# Side-chain replacements in a minibinder against SsrA-binding protein

The target is SsrA-binding protein.

Target sequence: MRIVFRYLAMQDIVDFAIETLRQRSPVGSVDDPHPGLYRDSHTVFLNGHVVSDVSAFRRGDQINISNPVPYARKIEIGRMKMKVEPKVYQETALLVAARFGNRAAVKFTFMPVRFGDVAAYAAFSQQIKAGRRHMSDKARQDWLVRQPALEIRAR

Starting binder sequence: KKKEQIKRLEENWKEFQRQFMEEFKEELQEMIDDGVSGEEIKEAMKDFEEDFKEMEKFFIKVLKELKEEEQ

Computed backbone of the complex, before any changes:
């Protein structure tokens, strides 16, 4: 008797989410040294691990999509100096739910992203949360790596 | 089926609302623990209400578009 893995096809949902995130992402001006970096940096996780696709997805697994660019949180909450569209992940969560809600539970959240430019930035930044007079180094670093994210599970 | 999609979108919105409120409660408690002034707390509550209303407007727009596809 052979054991057969029961993979669940979720790639079309992830593809739609990534495309929607890209389409809603600000690109920056012609003067930006890295135009499109945020748009091109949305990263897929399967059970907390960065993956290139979700072909190995099984029922009970968790997919996240987040972004390691340090300013991704500022974009999401509308705190950029330049006028850019906020709520990229928040609105995408609703759009994905509208199209795929029969097959997937989709929500907006924040998650730590401990690699890429945001991790490097968190290691040395002295920035503290607005409204705070003090944060311990650990609390500050943990806060600085919290990035906007989608969470996708099979129904 | 479009009726089931609408139901699932509404369920997703309820979960979003719950999570949004939970996130704000945690933020509020952190502000209190750090001794943030009452005036700054009032401003944060106002910002939270504005953010929620904007997301609600977006949800209504998405829901309306989904219903119109049925027609």
């Amino acid at each position: 008797m052979r054991i057969v893995f029961r993979y669940l096809a979720m790639q079309d949902i992830v593809d739609f989410a990534i495309e929607t995130l890209r389409q809603r992402s600000p690109v920056g001006s012609v003067d930006d040294p890295h135009p499109g970096l945020y748009r091109d940096s949305h990263t897929v996780f399967l059970n907390g691990h960065v993956v290139s696709d979700v072909s190995a997805f099984r029922r009970g697994d968790q997919i996240n999509i987040s972004n390691p660019v340090p300013y991704a949180r500022k974009i999401e909450i509308g705190r950029m100096k330049m006028k850019v569209e906020p709520k990229v992940y928040q609105e995408t969560a609703l759009l994905v739910a509208a199209r795929f809600g029969n097959r997937a539970a989709v929500k907006f959240t924040f998650m730590p992203v401990r690699f890429g430019d945001v991790a490097a930035y968190a290691a040395f930044s002295q920035q503290i949360k607005a409204g705070r007079r003090h944060m311990s180094d650990k609390a500050r670093q943990d806060w600085l790596v919290r990035q906007p994210a989608l969470e996708i599970r099979a129904r | 089926k479009k009726k089931e999609q609408i139901k699932r979108l509404e369920e997703n919105w309820k979960e979003f609302q719950r999570q949004f409120m939970e996130e704000f409660k945690e933020e509020l408690q952190e502000m209190i623990d750090d001794g943030v002034s009452g005036e700054e707390i009032k401003e944060a509550m106002k910002d939270f209400e504005e953010d929620f209303k904007e997301m609600e407007k977006f949800f209504i727009k998405v829901l309306k578009e989904l219903k119109e596809e049925e027609q």

Nothing here is measured in a laboratory: structures and outcomes alike are computed predictions.

(1) The first candidate makes two replacements in binder helix 1, Glu4Gln and Glu27Gln. Glu4 only grazes target Asn102, while Glu27 forms a salt bridge with target Lys129. The predicted binding outcome, relative to the starting sequence, is a loss, so that sequence remains the parent. The candidate cannot be placed reliably on the target. Removing two negative charges may weaken attraction to a basic surface, but the two effects are not separated.

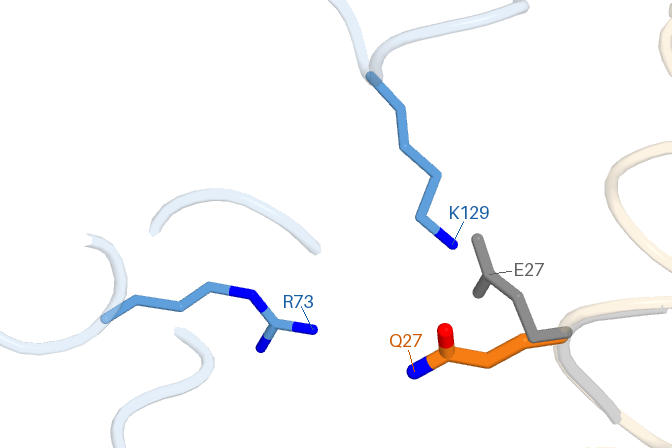
Glu27Gln overlaid on the parent pose near target Arg73 and Lys129, with the old side chain gray, the new one orange and target residues blue. Only one of the repeated predictions is pictured each time, with dashes for its possible hydrogen bonds; the discussion ignores those that don't recur across predictions.

(2) Leu9Gln is paired with Glu27Trp. Leu9 rests against target Ala97 and Ala98, and Glu27 pairs with target Lys129. Modelling suggests that the replacements hinder recognition of the target, and neither is kept. No dependable pose emerges. A polar amide plausibly suits the alanine patch less well than leucine, and the bulky indole may add a cost of its own.

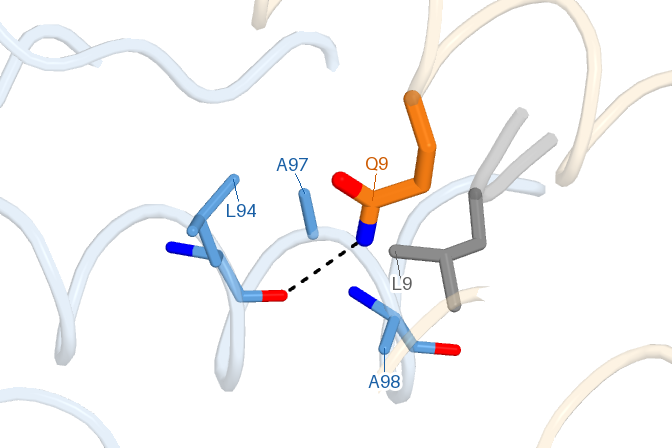
Leu9Gln beside target Leu94, Ala97 and Ala98.

(3) This candidate combines Asp34Glu with Phe58Ile. Asp34 makes a salt bridge to target Arg132, and Phe58, in helix 2, lies across target Glu91, Leu94 and Leu95. Computed against the parent sequence, the outcome is negative for binding, and both are discarded. The new contacts are uncertain, but the smaller, branched isoleucine may cover the target helix less fully than the ring.

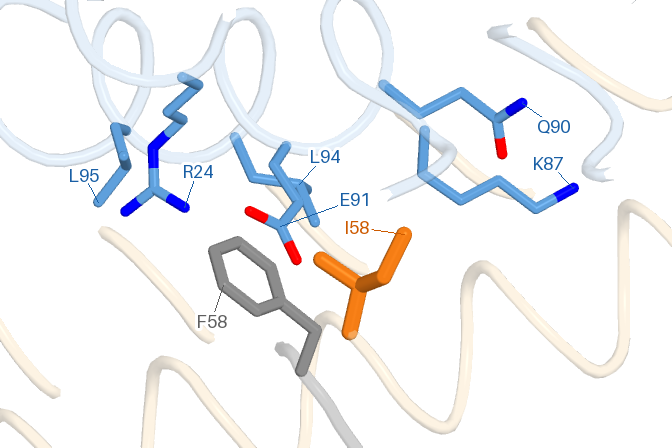
Phe58Ile with target residues including Glu91, Leu94 and Leu95.

(4) Phe58Ile now accompanies Asp51Tyr, also in helix 2. Asp51 pairs with target Lys87, near the Glu91, Leu94 and Leu95 patch that binder Phe58 covers. The variant is predicted to bind worse and is dropped. Its position on the target is unresolved. Two losses sharing Phe58Ile cast suspicion on that replacement, although neither isolates it.

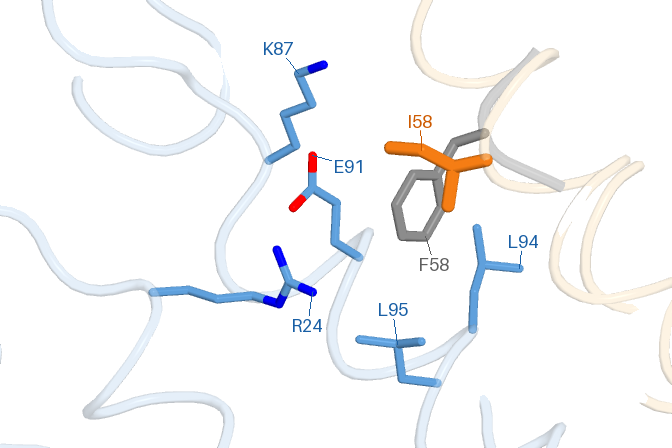
Phe58Ile among target Arg24, Lys87, Glu91, Leu94 and Leu95.

(5) Glu4Ser and Leu9Ser shorten two side chains of helix 1, the first brushing target Asn102 and the second seated on target Ala97 and Ala98. The expected result for binding is a loss, leaving the parent sequence unchanged. There is no reliable pose to inspect. Both polar replacements of Leu9 occur in weaker candidates, which suggests that its nonpolar contact is useful.

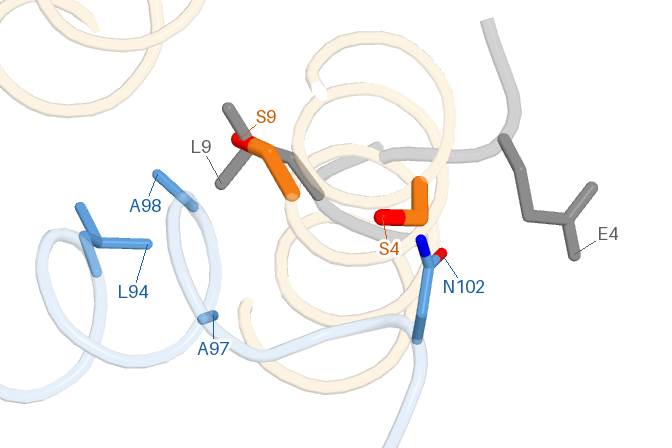
Leu9Ser and Glu4Ser overlaid on the parent pose near target Leu94, Ala97, Ala98 and Asn102.

(6) Arg8Phe and Phe20Leu both alter helix 1. Arg8 lies against target Gly101 and the similarly charged Arg155, while Phe20 just reaches target Gln90. The prediction is that the pair impairs recognition, and it is set aside. Removing a likely charge repulsion is apparently not enough here, and without a trustworthy pose the loss remains unexplained.

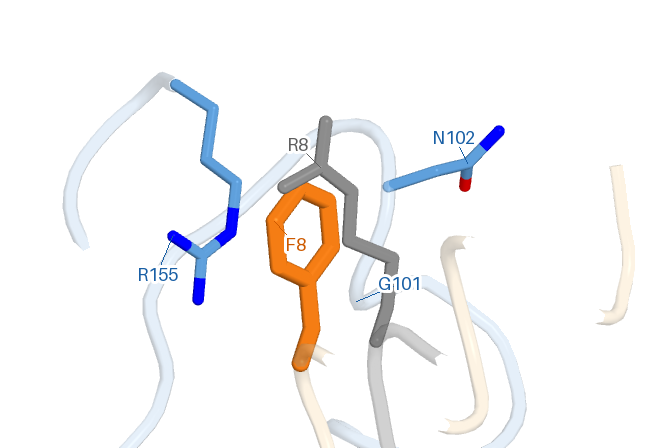
Arg8Phe near target Gly101, Asn102 and Arg155.

(7) Glu54Gln and Phe58His change helix 2, where Glu54 forms a salt bridge with target Lys87 and Phe58 covers target Glu91, Leu94 and Leu95. The computed comparison with the parent sequence is negative for binding, so neither is retained. The bound arrangement is uncertain. Glutamine gives up the charge pair, and histidine is probably too polar for the two leucines; either could contribute.

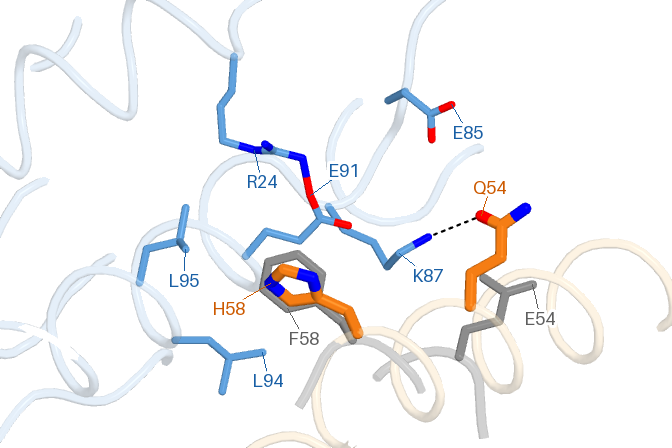
Phe58His and Glu54Gln with target residues including Lys87, Glu91, Leu94 and Leu95.

(8) Asp51Glu alone lengthens a side chain that pairs with target Lys87, preserving its charge. This variant is dropped, with weaker predicted binding than the parent sequence. No clear pose shows why, but negative charge by itself does not appear to satisfy this position.

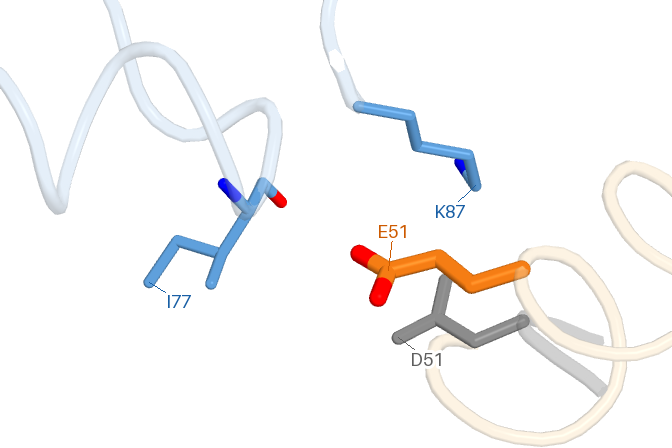
Asp51Glu near target Ile77 and Lys87.

(9) Asp51His replaces the same partner of target Lys87 with a largely neutral ring. The predicted binding outcome is a gain, and this candidate becomes the parent sequence. His51 lies against target Pro86 and Lys87, and the binder shifts. Its Gln19 gains a hydrogen bond to target Thr109, and its Leu9 trades target Ala98 for Leu94. Binder Gln5 loses a hydrogen bond to the target Arg99 backbone, and binder Asn12 leaves target Ala97. A compact ring seems to serve better here than an acid, perhaps partly by reseating the whole binder.

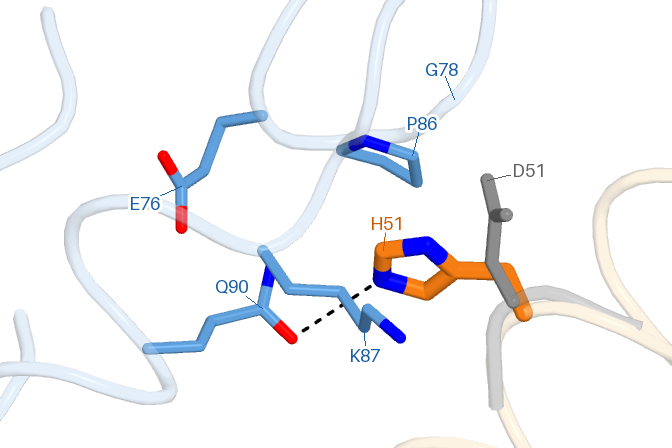
Asp51His, with the earlier binder overlaid on the new pose, near target Glu76, Pro86, Lys87 and Gln90.

(10) Gln5Glu puts a charge near the start of helix 1. In the parent sequence, Gln5 hydrogen-bonds to the backbone of target Ala97 and Ala98 and touches Gly101. Modelling suggests that the replacement hinders recognition, so glutamine stays. Glu5 only skims target Asn102, and binder Glu30 and Asp33 lose contact with target Arg133. The likely reason is that glutamate cannot donate hydrogen bonds to backbone carbonyls as an amide can.

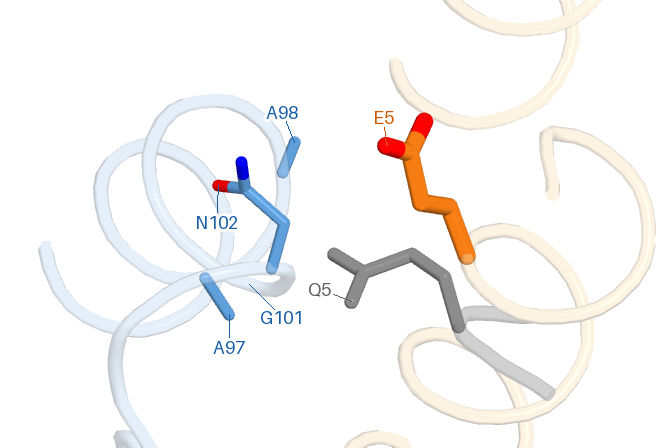
Gln5Glu beside target Ala97, Ala98, Gly101 and Asn102.

(11) Arg8Tyr is combined with Phe20Met. Arg8 sits against the positive charge of target Arg155, and Phe20 now contacts target Ile77 and Gln90. Computed against the parent sequence, the outcome is strongly positive for binding, and both replacements carry forward. Tyr8 meets target Ala105 and Val106 and hydrogen-bonds to the Val106 backbone, while Met20 rests on target Ile77. Binder His51 gains contacts with target Ile77 and the Glu76 backbone, and binder Glu30 pairs with target Lys129, although binder Leu9 and Gln19 lose some packing. Relieved repulsion, the tyrosine hydroxyl and a flexible methionine may all help; their shares are unknown.

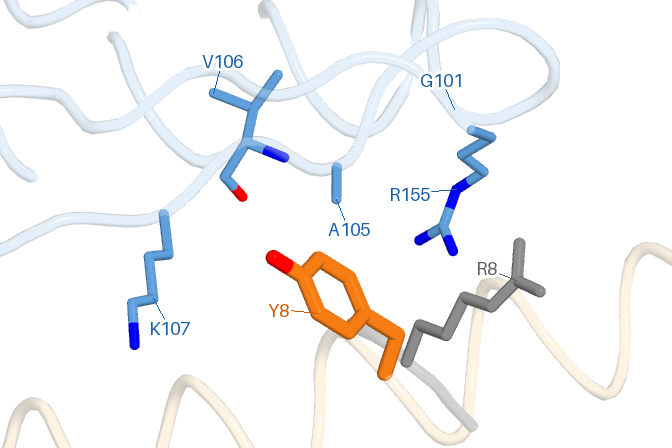
Arg8Tyr among target Gly101, Ala105, Val106, Lys107 and Arg155.

(12) Asn12Thr and Phe16Leu lie one turn apart in helix 1. Asn12 hydrogen-bonds to the backbone of target Val106, and Phe16 contacts target Gln90 and Phe108. The variant is predicted to bind better and is kept as the parent sequence. Thr12 preserves the hydrogen bond and adds packing against target Ala93 and Ala97, while Leu16 retains both partners and reaches target Leu94. Binder Tyr8 exchanges its Ala105 contact and backbone bond for target Gly101, Asn102 and Arg155, and binder Gln5 loses its bond to target Ala97. Closer nonpolar contact with the target helix plausibly outweighs those losses.

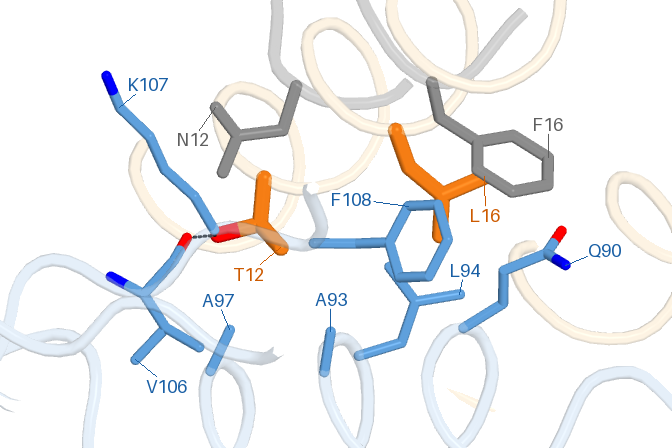
Asn12Thr and Phe16Leu with target residues including Ala93, Leu94, Ala97, Val106 and Phe108.

(13) Leu66Ile changes a residue late in helix 2 that scarcely reaches target Ala98. The predicted binding outcome is a wash, and leucine is retained. Ile66 sits more firmly on that alanine, but a small peripheral contact probably adds little.

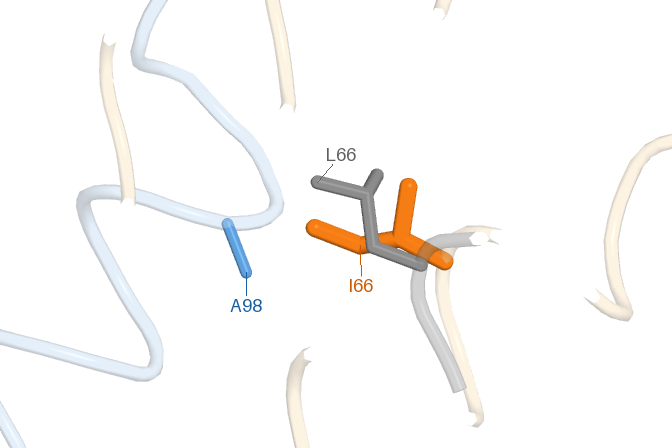
Leu66Ile beside target Ala98.

(14) Leu16Ser and Phe59Tyr introduce a hydroxyl into each helix. Leu16 touches target Gln90, Leu94 and Phe108, and Phe59 also meets target Leu94. Modelling suggests little effect on recognition, and the parent sequence stands. Ser16 keeps only target Phe108, while Tyr59 stays on target Leu94. The contacts do not explain why the reduced packing is tolerated.

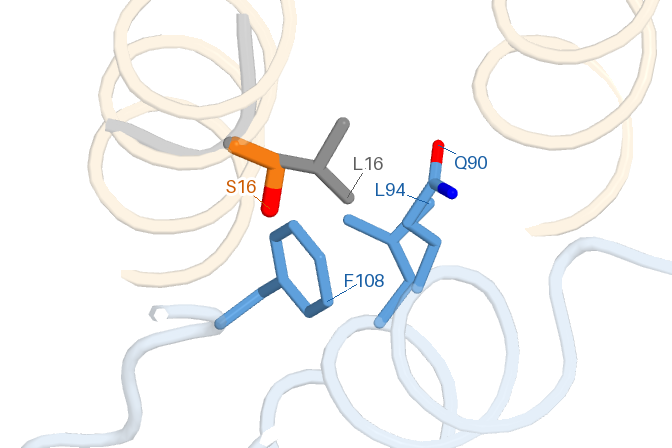
Leu16Ser near target Gln90, Leu94 and Phe108.

(15) Met20Glu and Phe24His make the middle of helix 1 more polar. Met20 now contacts target Ile77, Gln90, Phe108 and Phe110, and binder Phe24 shares Ile77. The computed outcome is negative for binding, and neither is adopted. Glu20 merely brushes target Gln90 and His24 finds no lasting partner, though binder Gln5 regains its bond to the target Arg99 backbone. This largely hydrophobic patch probably cannot repay the cost of stripping water from polar side chains.

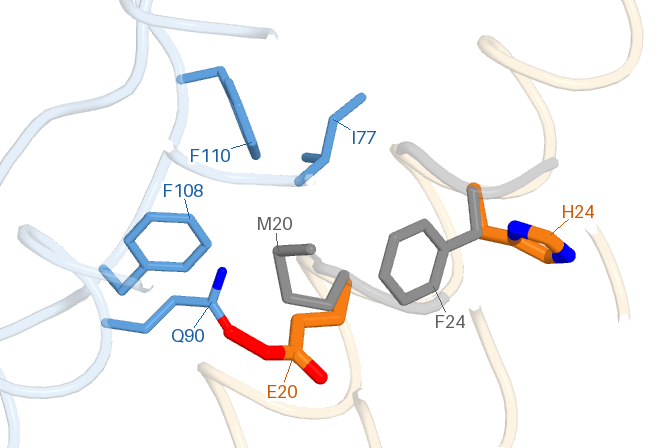
Met20Glu and Phe24His near target Ile77, Gln90, Phe108 and Phe110.

(16) Met20Leu changes the same residue, with its contacts to target Ile77, Gln90, Phe108 and Phe110, to another nonpolar one. The variant shows neither gain nor loss in predicted binding, so methionine stays. Leu20 holds only target Gln90, while binder Gln5 and Glu30 gain hydrogen bonds to target Asn102 and Trp143, respectively. These may compensate, or nonpolar character may matter more here than exact shape.

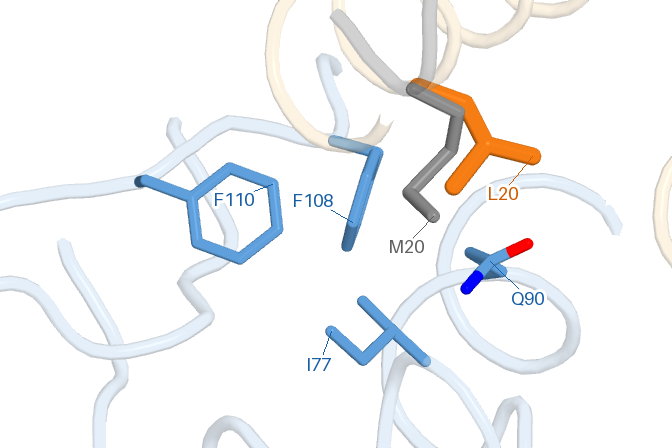
Met20Leu near target Ile77, Gln90, Phe108 and Phe110.

(17) Leu16Val is paired with Glu27Ser. Leu16 contacts target Gln90, Leu94 and Phe108; Glu27 now forms salt bridges with target Arg73, Lys74 and Arg79 and touches Ile77. The expected binding outcome is about even, and the parent sequence is unchanged. Val16 loses target Leu94, which binder Thr12 picks up, and Ser27 only grazes target Ile77. The salt bridges seem dispensable in this setting, possibly because neighboring binder acids still face the basic patch.

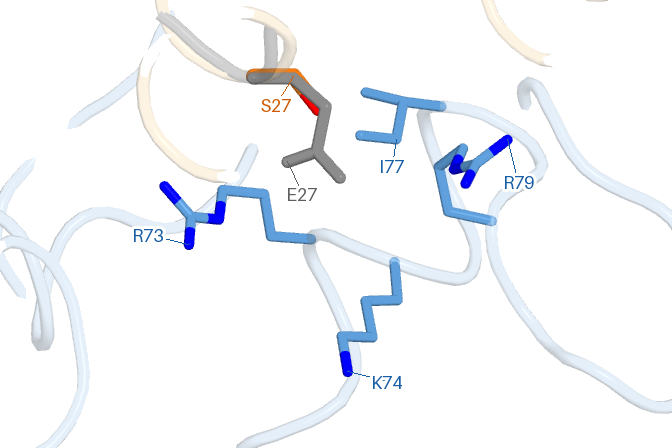
Glu27Ser among target Arg73, Lys74, Ile77 and Arg79.

(18) Glu15Gly and Glu23Asp trim two side chains in helix 1. Glu15 lies against target Lys107, while Glu23 bridges target Arg73 and Arg146 and touches Phe110. The pair is predicted to hinder recognition and is rejected. Gly15 makes no stable contact, whereas Asp23 keeps the same partners. Binder Met20 loses target Ile77, Phe108 and Phe110, although binder Gln19 reaches target Phe110 and binder Glu26 pairs with target Arg146. Glycine may loosen the helix, or the shorter acid may pull it out of position.

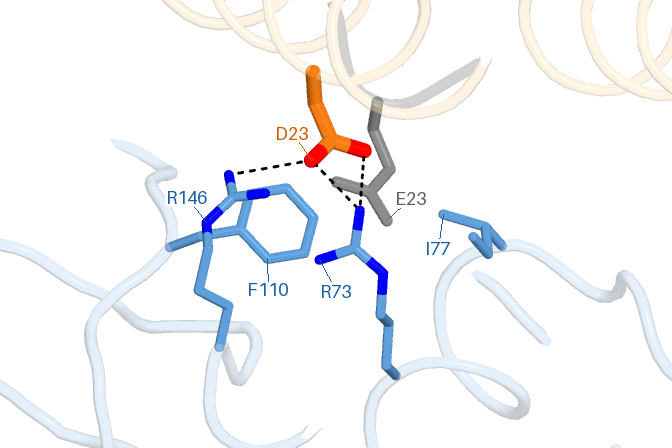
Glu23Asp near target Arg73, Ile77, Phe110 and Arg146.

(19) Trp13Phe shrinks a helix 1 ring that rests on target Leu94. Computed against the parent sequence, the outcome is flat for binding, and tryptophan remains. Phe13 keeps the contact, binder Phe59 loses its own with that leucine, and binder Glu15 gains a salt bridge to target Lys107. The smaller aromatic ring appears sufficient.

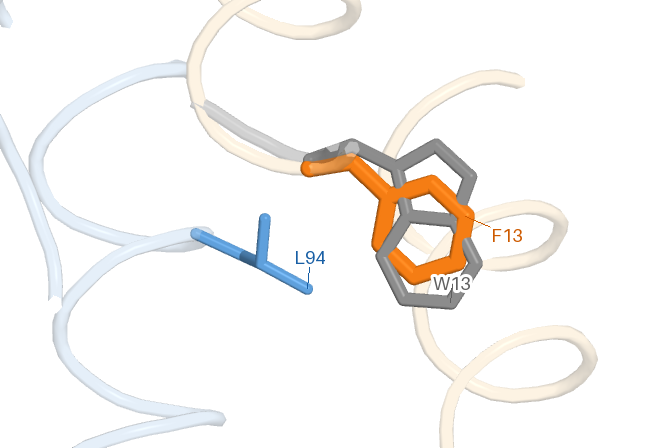
Trp13Phe beside target Leu94.

The best design overall is candidate 12, which carries Arg8Tyr, Asn12Thr, Phe16Leu, Phe20Met and Asp51His. It is predicted to bind far better than the starting sequence, and its interface is modelled with confidence.

Final binder sequence: KKKEQIKYLEETWKELQRQMMEEFKEELQEMIDDGVSGEEIKEAMKDFEEHFKEMEKFFIKVLKELKEEEQ

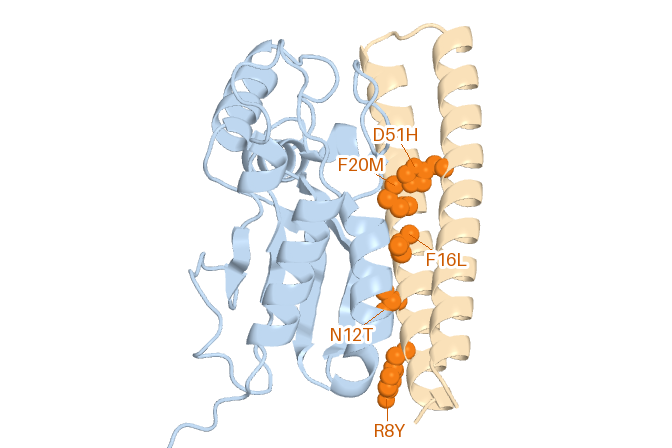
The final complex, with the target pale blue, the binder pale orange and side chains that differ from the start as orange spheres.

The predictions favor a binder that covers the target's nonpolar surface with both helices. Binder Leu9, Phe58 and an aromatic residue at 13 cover the helix around target Leu94. Methionine or leucine at binder position 20, together with Phe24, suits the region around target Ile77 and Gln90. Position 16 accepts smaller side chains, at least in the pairs tried.

Around this core, the predictions favor histidine over an acid at binder position 51, beside target Lys87, the only gain traced to a single replacement. They also favor glutamine at 5, tyrosine at 8 near target Arg155, and threonine at 12 against the target Val106 backbone, though the last two each arrive with a second replacement. Binder Glu23, Glu26, Glu27, Glu30, Asp47 and Glu54 complement the target's arginines and lysines, although Glu27 appears expendable in the final pose.

The predictions disfavor glutamate at binder position 5 or 51. On the less certain evidence of paired replacements, they also disfavor polar residues at 9, 20 and 24, isoleucine or histidine at 58, and glycine at 15 combined with a shorter acid at 23.